The nanobody covered a patchwork of helices and loops on a DUF3307 domain-containing protein from Cytophagales, a surface that mixed charged groups and exposed backbone with aromatic and aliphatic side chains.

Target sequence: MLQILLHLIGDYLLQNDWMAARKTELSREGWLACTVHSILYTLPFKFFFSLETCAIILVTHFLIDKFQLALYWIRLINWRKHSTNYGFSEKKPEWVAMWLFVIIDNSFHLIINYAAIVNFK

Starting nanobody: QVQLVESGGGLVQAGASLRLSCAASGSGLTQTNYTMGWYRQAPGKQRELVAAIDSALGDTNYADSVKGRFTISRDRAKNMVYLQMNSLKPEDTAVYYCNFYLLQPYSLTNSWGQGTQVTVSS

Predicted starting complex, target first:
Amino acid sequence: MLQILLHLIGDYLLQNDWMAARKTELSREGWLACTVHSILYTLPFKFFFSLETCAIILVTHFLIDKFQLALYWIRLINWRKHSTNYGFSEKKPEWVAMWLFVIIDNSFHLIINYAAIVNFK
Amino acid sequence: QVQLVESGGGLVQAGASLRLSCAASGSGLTQTNYTMGWYRQAPGKQRELVAAIDSALGDTNYADSVKGRFTISRDRAKNMVYLQMNSLKPEDTAVYYCNFYLLQPYSLTNSWGQGTQVTVSS
């Protein structure tokens, strides 16, 4: 329960348009945006969990967001080799595919955070 | 924004080859994940995927109708994408569009070129 609330704080309440739009770029600005977002995301967890847990949360959140790793999961589970329509069928409305991508991305963050908390609390 | 300029279309006889080129420019090219590719649209038909290539790993995808005949490739340094079309058939006649497909957390960007006509006569 607590880790879900902290995730919502970090990913939705502490992320602005600059972080969200720029974090996926390979430019200097993109690396900065992703770093700033990941630090702010992890900050609520620092008050409740160990340094080891927070390090895992920080690093995994950075990597998943920077490289959009959820896209590769969607490609895998749908047997596709490209990421058009987030990796879903072209028949699926784009707004549905976008929200499913967001849900899948959040699911990976929540699962990894929980595993870190259980193993290193 | 990404701007796309196609070239290399034309009229050829069945069995011949053509090579399409797409020059890309713009800020979206610095993203971690995007796809570039070729779609085609024949008169009265819907636009269909021909071939696509992924930015990160270079994985390719081809429509079944063109597998073994068409090859997509890219030049990362020049931001160019090529479609080598061999063994052309009259059914391949269409306007070919270069495509840039980018996913961002808030939006999907789908950019298109102006198109280049490919006509295959029997």
């Amino acid at each position: 329960m607590l880790q879900i609330l902290l995730h919502l704080i970090g990913d939705y309440l502490l992320q602005n348009d600059w972080m969200a739009a720029r974090k996926t770029e390979l430019s200097r600005e993109g690396w900065l945006a992703c770093t700033v977002h990941s630090i702010l995301y992890t900050l609520p967890f620092k008050f409740f969990f160990s340094l080891e847990t927070c390090a895992i949360i920080l690093v995994t959140h950075f990597l998943i967001d920077k490289f959009q790793l959820a896209l590769y999961w969607i490609r895998l589970i749908n047997w596709r080799k490209h990421s058009t329509n987030y990796g879903f069928s072209e028949k699926k409305p784009e707004w549905v595919a976008m929200w499913l991508f967001v849900i899948i991305d959040n699911s990976f963050h929540l699962i990894i955070n929980y595993a870190a908390i259980v193993n290193f609390k | 924004q990404v701007q796309l300029v196609e070239s290399g279309g034309g009229l050829v006889q069945a069995g011949a080859s053509l090579r399409l080129s797409c020059a890309a420019s713009g800020s979206g090219l610095t993203q971690t994940n995007y796809t570039m590719g070729w779609y085609r649209q024949a008169p009265g038909k819907q636009r269909e995927l021909v071939a696509a290539i992924d930015s990160a790993l270079g994985d390719t995808n081809y429509a079944d109708s063109v597998k073994g005949r068409f090859t997509i490739s890219r030049d990362r340094a020049k931001n160019m994408v090529y479609l080598q079309m061999n063994s052309l058939k009259p059914e391949d006649t269409a306007v070919y569009y270069c495509n840039f497909y980018l996913l961002q957390p808030y939006s999907l960007t789908n950019s298109w070129g102006q198109g280049t006509q490919v006509t295959v006569s029997s």

All structures and outcomes came from computation, and none was measured in an assay. Residues are numbered sequentially along each chain, without an antibody numbering scheme. Every mutation was made in the binder, and each mutant was compared with the parent sequence, the best design up to that point.

## Mutant 1: Q31A and N33T

Q31A with N33T was a predicted loss for binding. In CDR1, Gln31 had hydrogen-bonded to target Thr24, and Asn33 to target Tyr72 and the Phe67 backbone. Shorter side chains might have missed these partners, but the mutant could not be placed reliably.

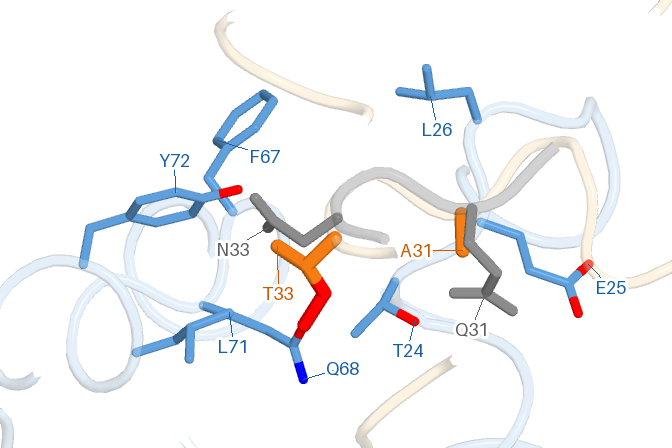
Q31A and N33T near target Thr24, Phe67 and Tyr72, with old side chains gray, new ones orange and target residues blue. Here and below, any dashes link polar atoms that lie close in one sampled model; a bond that most other predictions lack is treated as absent in the text.

## Mutant 2: Q31M and N33L

The Q31M and N33L changes hurt predicted binding. Both swapped an amide for a hydrophobic group unable to make the same hydrogen bonds. With the binding geometry uncertain, that explanation remained an inference.

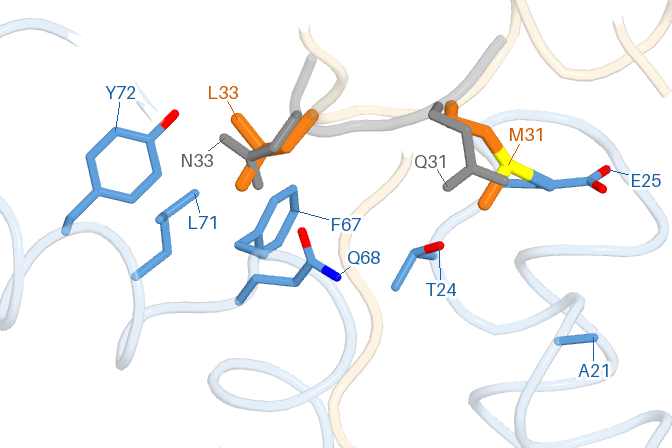
Q31M and N33L near target Thr24, Glu25 and Tyr72.

## Mutant 3: N33D and D54P

N33D with D54P gave a loss in predicted affinity. Aspartate lacks the side-chain hydrogen-bond donor of Asn33, and proline could not keep the salt bridge from Asp54, in CDR2, to target Arg75. No dependable complex emerged to show which mattered.

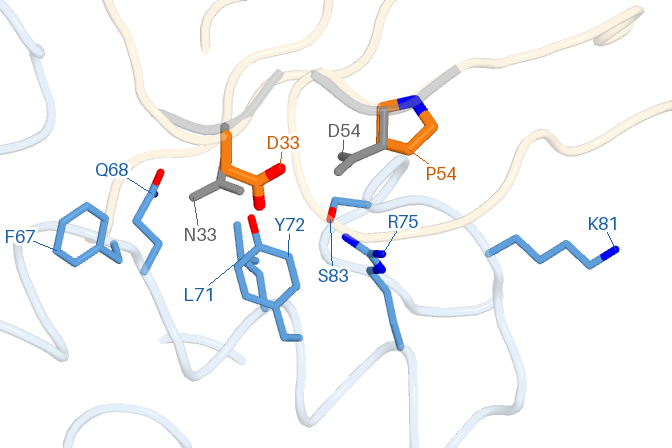
N33D and D54P near target Phe67, Tyr72 and Arg75.

## Mutant 4: Y101F and P105I

For the Y101F and P105I mutant, the computed strength of binding shrank. In CDR3, Tyr101 had lain against target residues 83 to 85, hydrogen-bonding to the Asn85 backbone, while Pro105 only grazed the target. The mutant's placement was too uncertain to assign a cause.

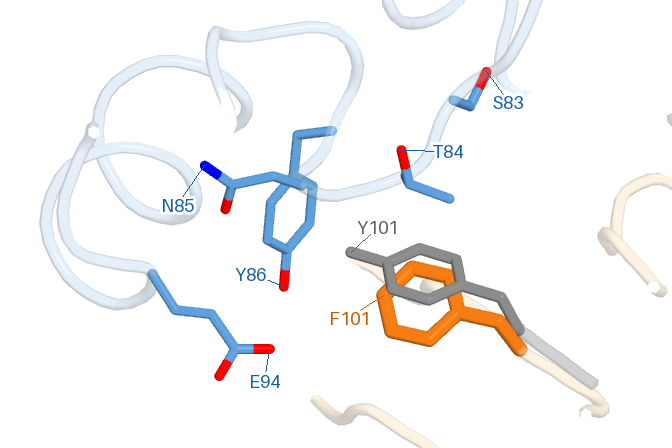
Y101F beside target Ser83, Thr84 and Asn85.

## Mutant 5: T35R and Y106T

T35R and Y106T rendered the binder far more potent in prediction. Both old residues had been marginal at the interface. Arg35, in CDR1, now formed a salt bridge with target Glu94 and a hydrogen bond to the Thr84 backbone, while Thr106 bonded to the target's Ala20 backbone. The binder shifted, and its Thr32 lost its hydrogen bonds. A long cationic side chain plausibly suited the acidic site, although the two mutations were not separated. Both entered the parent sequence.

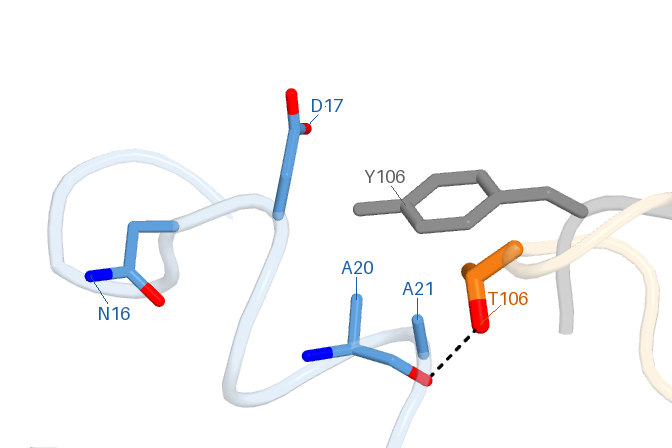
Y106T beside target Asp17, Ala20 and Ala21.

## Mutant 6: Q104R and P105A

Modelled binding was greatly diminished by Q104R with P105A. Gln104 had hydrogen-bonded to target Thr24 and the Ala20 backbone, and Pro105 had nestled among target Tyr86, Met98, Phe101 and Val102. Arginine might have been too long for that site, but no trustworthy arrangement was found.

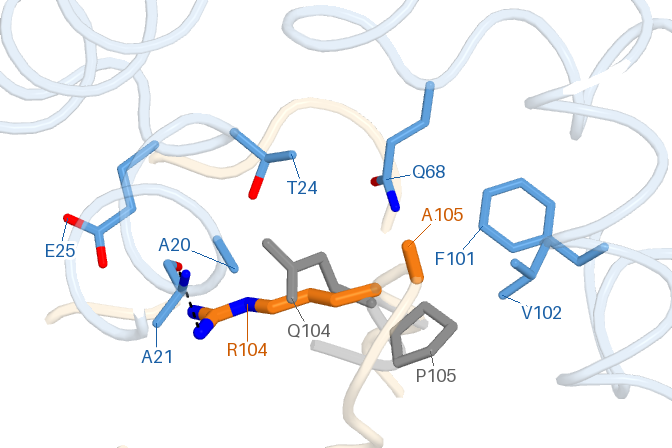
Q104R and P105A near target Ala20, Thr24 and Phe101.

## Mutant 7: T32A and N33T

T32A with N33T was a large predicted loss for binding. Ala32 gained a backbone hydrogen bond to target Thr24, and Thr33, like Asn33, engaged target Gln68 and Leu71. Binder Tyr101 slipped off target Glu94, but the contacts hardly explained so large a fall.

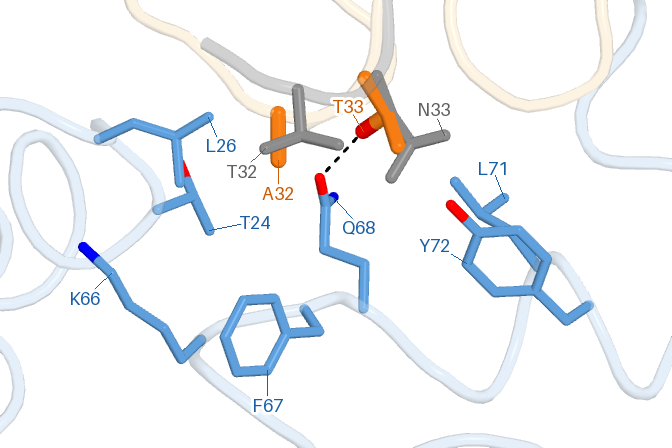
T32A and N33T near target Thr24, Gln68 and Leu71.

## Mutant 8: N33D and T106A

The N33D and T106A changes badly hurt predicted binding. They placed a charge where Asn33 had met target Gln68 and Leu71, and removed the hydroxyl of Thr106 beside target Ala20. Either could have been costly, and the mutant's orientation was unresolved.

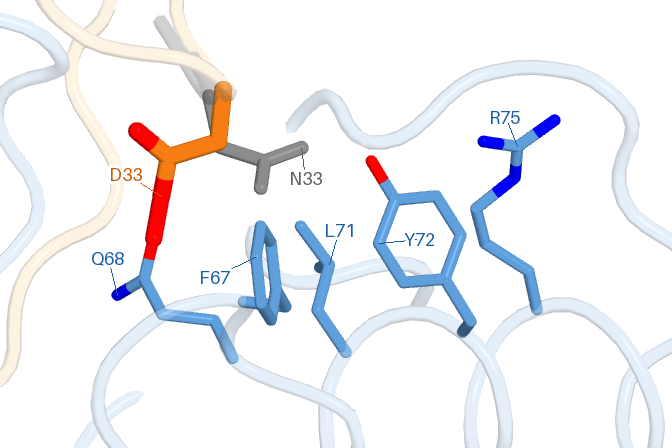
N33D near target Gln68, Leu71 and Tyr72.

## Mutant 9: L102S and S107H

L102S with S107H left predicted affinity about level. Position 102 only brushed target Tyr86 with either side chain. His107 extended the old contact with target Ala21 to Ala20, while binder Thr106 lost its hold on Ala20, perhaps an even exchange. The parent sequence was retained.

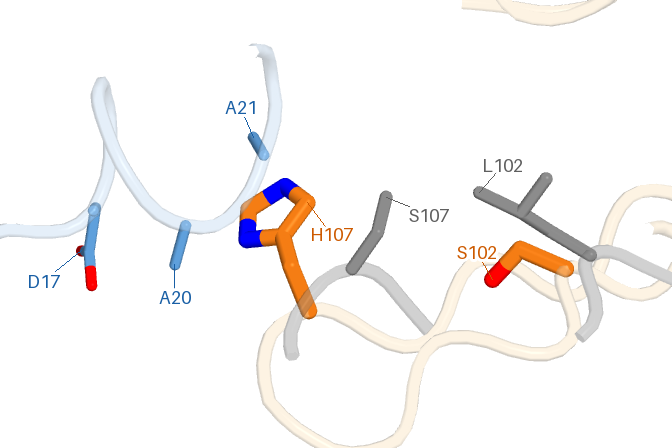
L102S and S107H, with target Asp17, Ala20 and Ala21.

## Mutant 10: T30N and P105A

For the T30N and P105A mutant, the computed strength of binding grew. Asn30 kept the backbone hydrogen bond to target Leu26 and leaned on that residue instead of Ser27. Ala105 gave up most of the proline's packing, but binder Asp54 and Asn61 reached target Thr84, and binder Tyr101 bonded through its backbone to target Tyr86. Removing the rigid ring might have let CDR3 settle differently. Both mutations were carried forward.

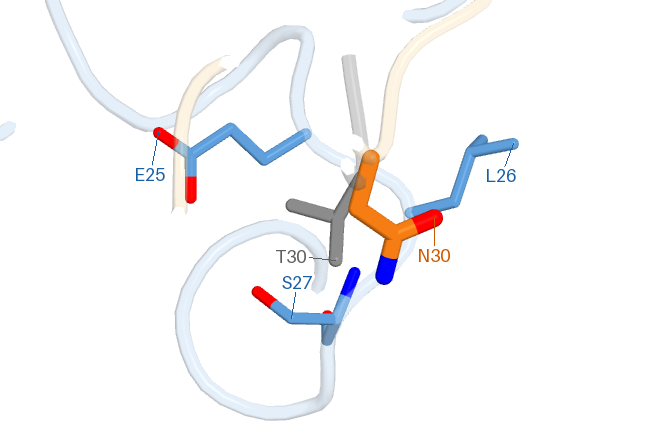
T30N beside target Glu25, Leu26 and Ser27.

## Mutant 11: N30T and N33T

N30T and N33T rendered the binder far less potent in prediction. Thr30 kept the backbone bond to target Leu26 but lost the packing, and Thr33 bonded to target Gln68 where Asn33 had reached Arg75. The recent gains at target Thr84 and Tyr86 vanished. Every replacement of Asn33 had accompanied a loss, though always alongside another mutation.

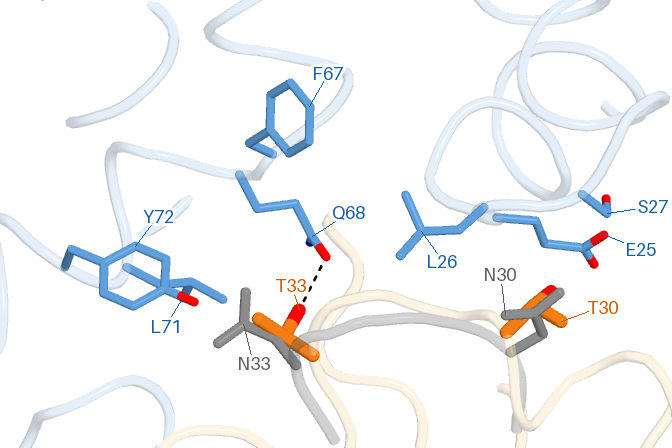
N30T and N33T near target Leu26, Gln68 and Leu71.

## Mutant 12: A56L and D59E

Modelled binding was sharply diminished by A56L with D59E. In CDR2, Ala56 had skimmed target Tyr72 and Arg75, and Asp59 had rested on target His82. Larger side chains might have crowded this edge, but no convincing complex was obtained.

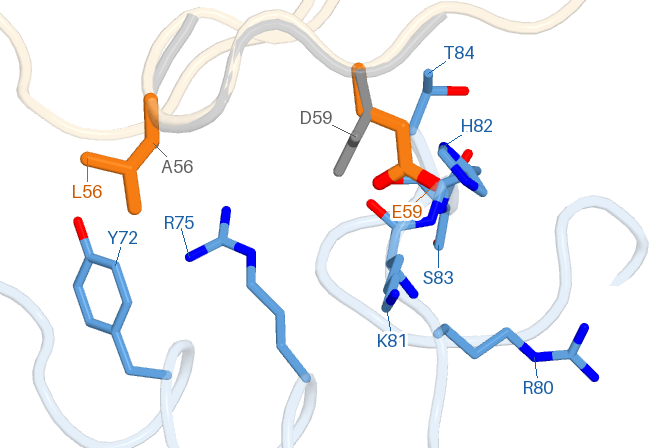
A56L and D59E laid onto the parent's pose, near target Tyr72, Arg75 and His82.

## Mutant 13: Y101F and T106Y

Y101F with T106Y was a predicted gain for binding. Binder Phe101 kept the packing on target Tyr86 and Glu94, suggesting that the hydroxyl was dispensable in this pose. Thr106 had drifted to the margin, whereas Tyr106 hydrogen-bonded to target Tyr12 and lay against Tyr12, Trp99 and Val102. Tyrosine had made little contact here in the starting design, so its value probably depended on the shifted pose. Both mutations joined the parent sequence.

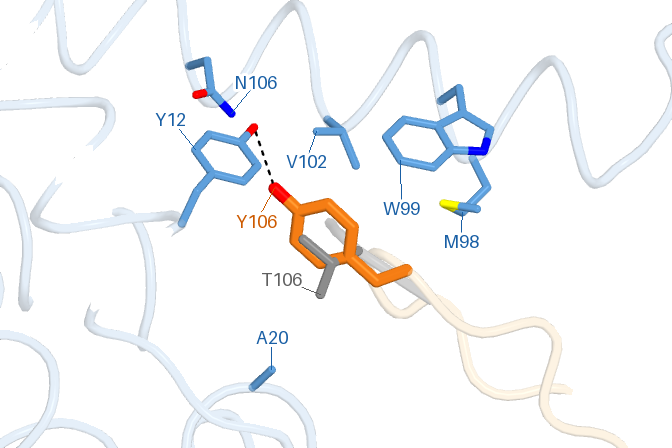
T106Y among target Tyr12, Trp99 and Val102.

## Mutant 14: R35Y and F101L

The R35Y and F101L changes severely hurt predicted binding. Tyr35 bonded to the target's Ser83 backbone but could not replace the salt bridge to Glu94. Leu101 left target Tyr86 and Glu94 for Thr84, and binder Asn33 lost its contacts with target Gln68, Leu71 and Arg75. The arginine and the aromatic ring seemed to have held the pose together.

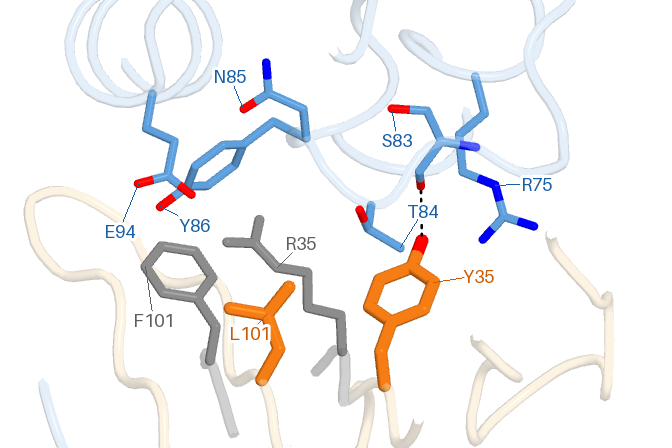
R35Y and F101L near target Thr84, Tyr86 and Glu94.

## Mutant 15: T60P and A105P

T60P with A105P gave a large loss in predicted affinity. Position 60, in CDR2, made no lasting contact either way, and Pro105 touched target Phe101 as alanine had, so local contacts offered no explanation. Binder Asn33 and Leu57 both lost target Arg75, possibly because the prolines constrained the loops.

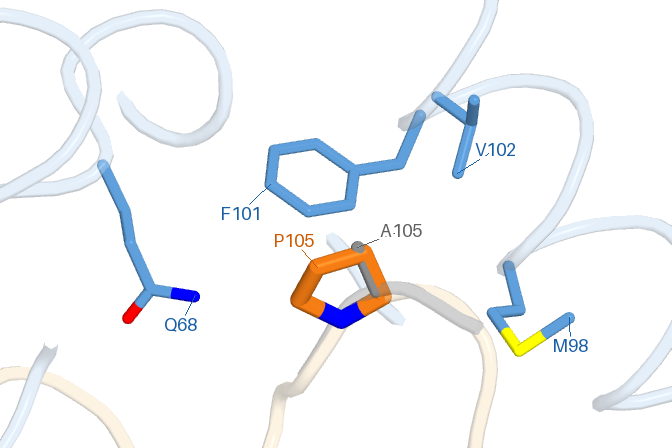
A105P beside target Met98, Phe101 and Val102.

## Mutant 16: T32L and Y106M

For the T32L and Y106M mutant, the computed strength of binding shrank. Leu32 added packing on target Leu26 and Phe67. Met106 covered the same hydrophobic patch as tyrosine but lacked its hydrogen bond to target Tyr12, and binder Gln104 and Ala105 lost contacts nearby. Hydrophobic bulk alone was apparently insufficient, although Leu32 might have shared the cost.

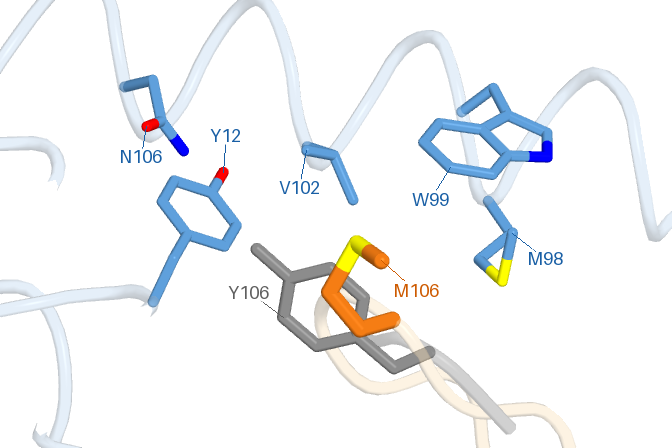
Y106M among target Tyr12, Trp99 and Val102.

## What the predictions favored

Mutant 13 was the best design overall, with a confidently modelled interface and predicted binding far above that of the start. It carried T30N, T35R, Y101F and P105A, with Tyr106 restored.

Final nanobody: QVQLVESGGGLVQAGASLRLSCAASGSGLNQTNYRMGWYRQAPGKQRELVAAIDSALGDTNYADSVKGRFTISRDRAKNMVYLQMNSLKPEDTAVYYCNFFLLQAYSLTNSWGQGTQVTVSS

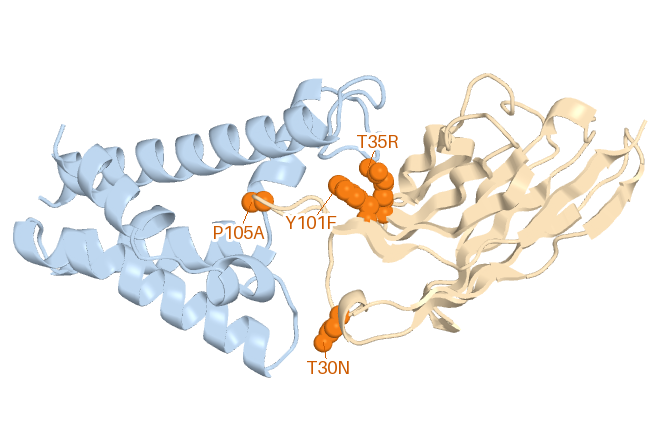
The final complex, with the target pale blue, the binder pale orange and side chains that differ from the start as orange spheres.

The predictions favored a long cationic side chain at binder position 35 to pair with target Glu94, and an aromatic ring at 101 against target Tyr86 and Glu94. In that pose, tyrosine at 106 supplied both a hydrogen bond to target Tyr12 and packing on Trp99 and Val102. Binder Asn33 offered a compact amide to target Gln68, Tyr72 and Arg75, while binder Asp54 countered the charge of Arg75. Asparagine at 30, glutamine at 31 and 104, and alanine at 105 completed the preferred set.

The predictions argued against replacing Asn33, enlarging positions 56 and 59 together, putting prolines into CDR2, or trading Arg35 and Phe101 for tyrosine and leucine. Since mutations always came in pairs, these preferences were firmer for combinations than for any single residue.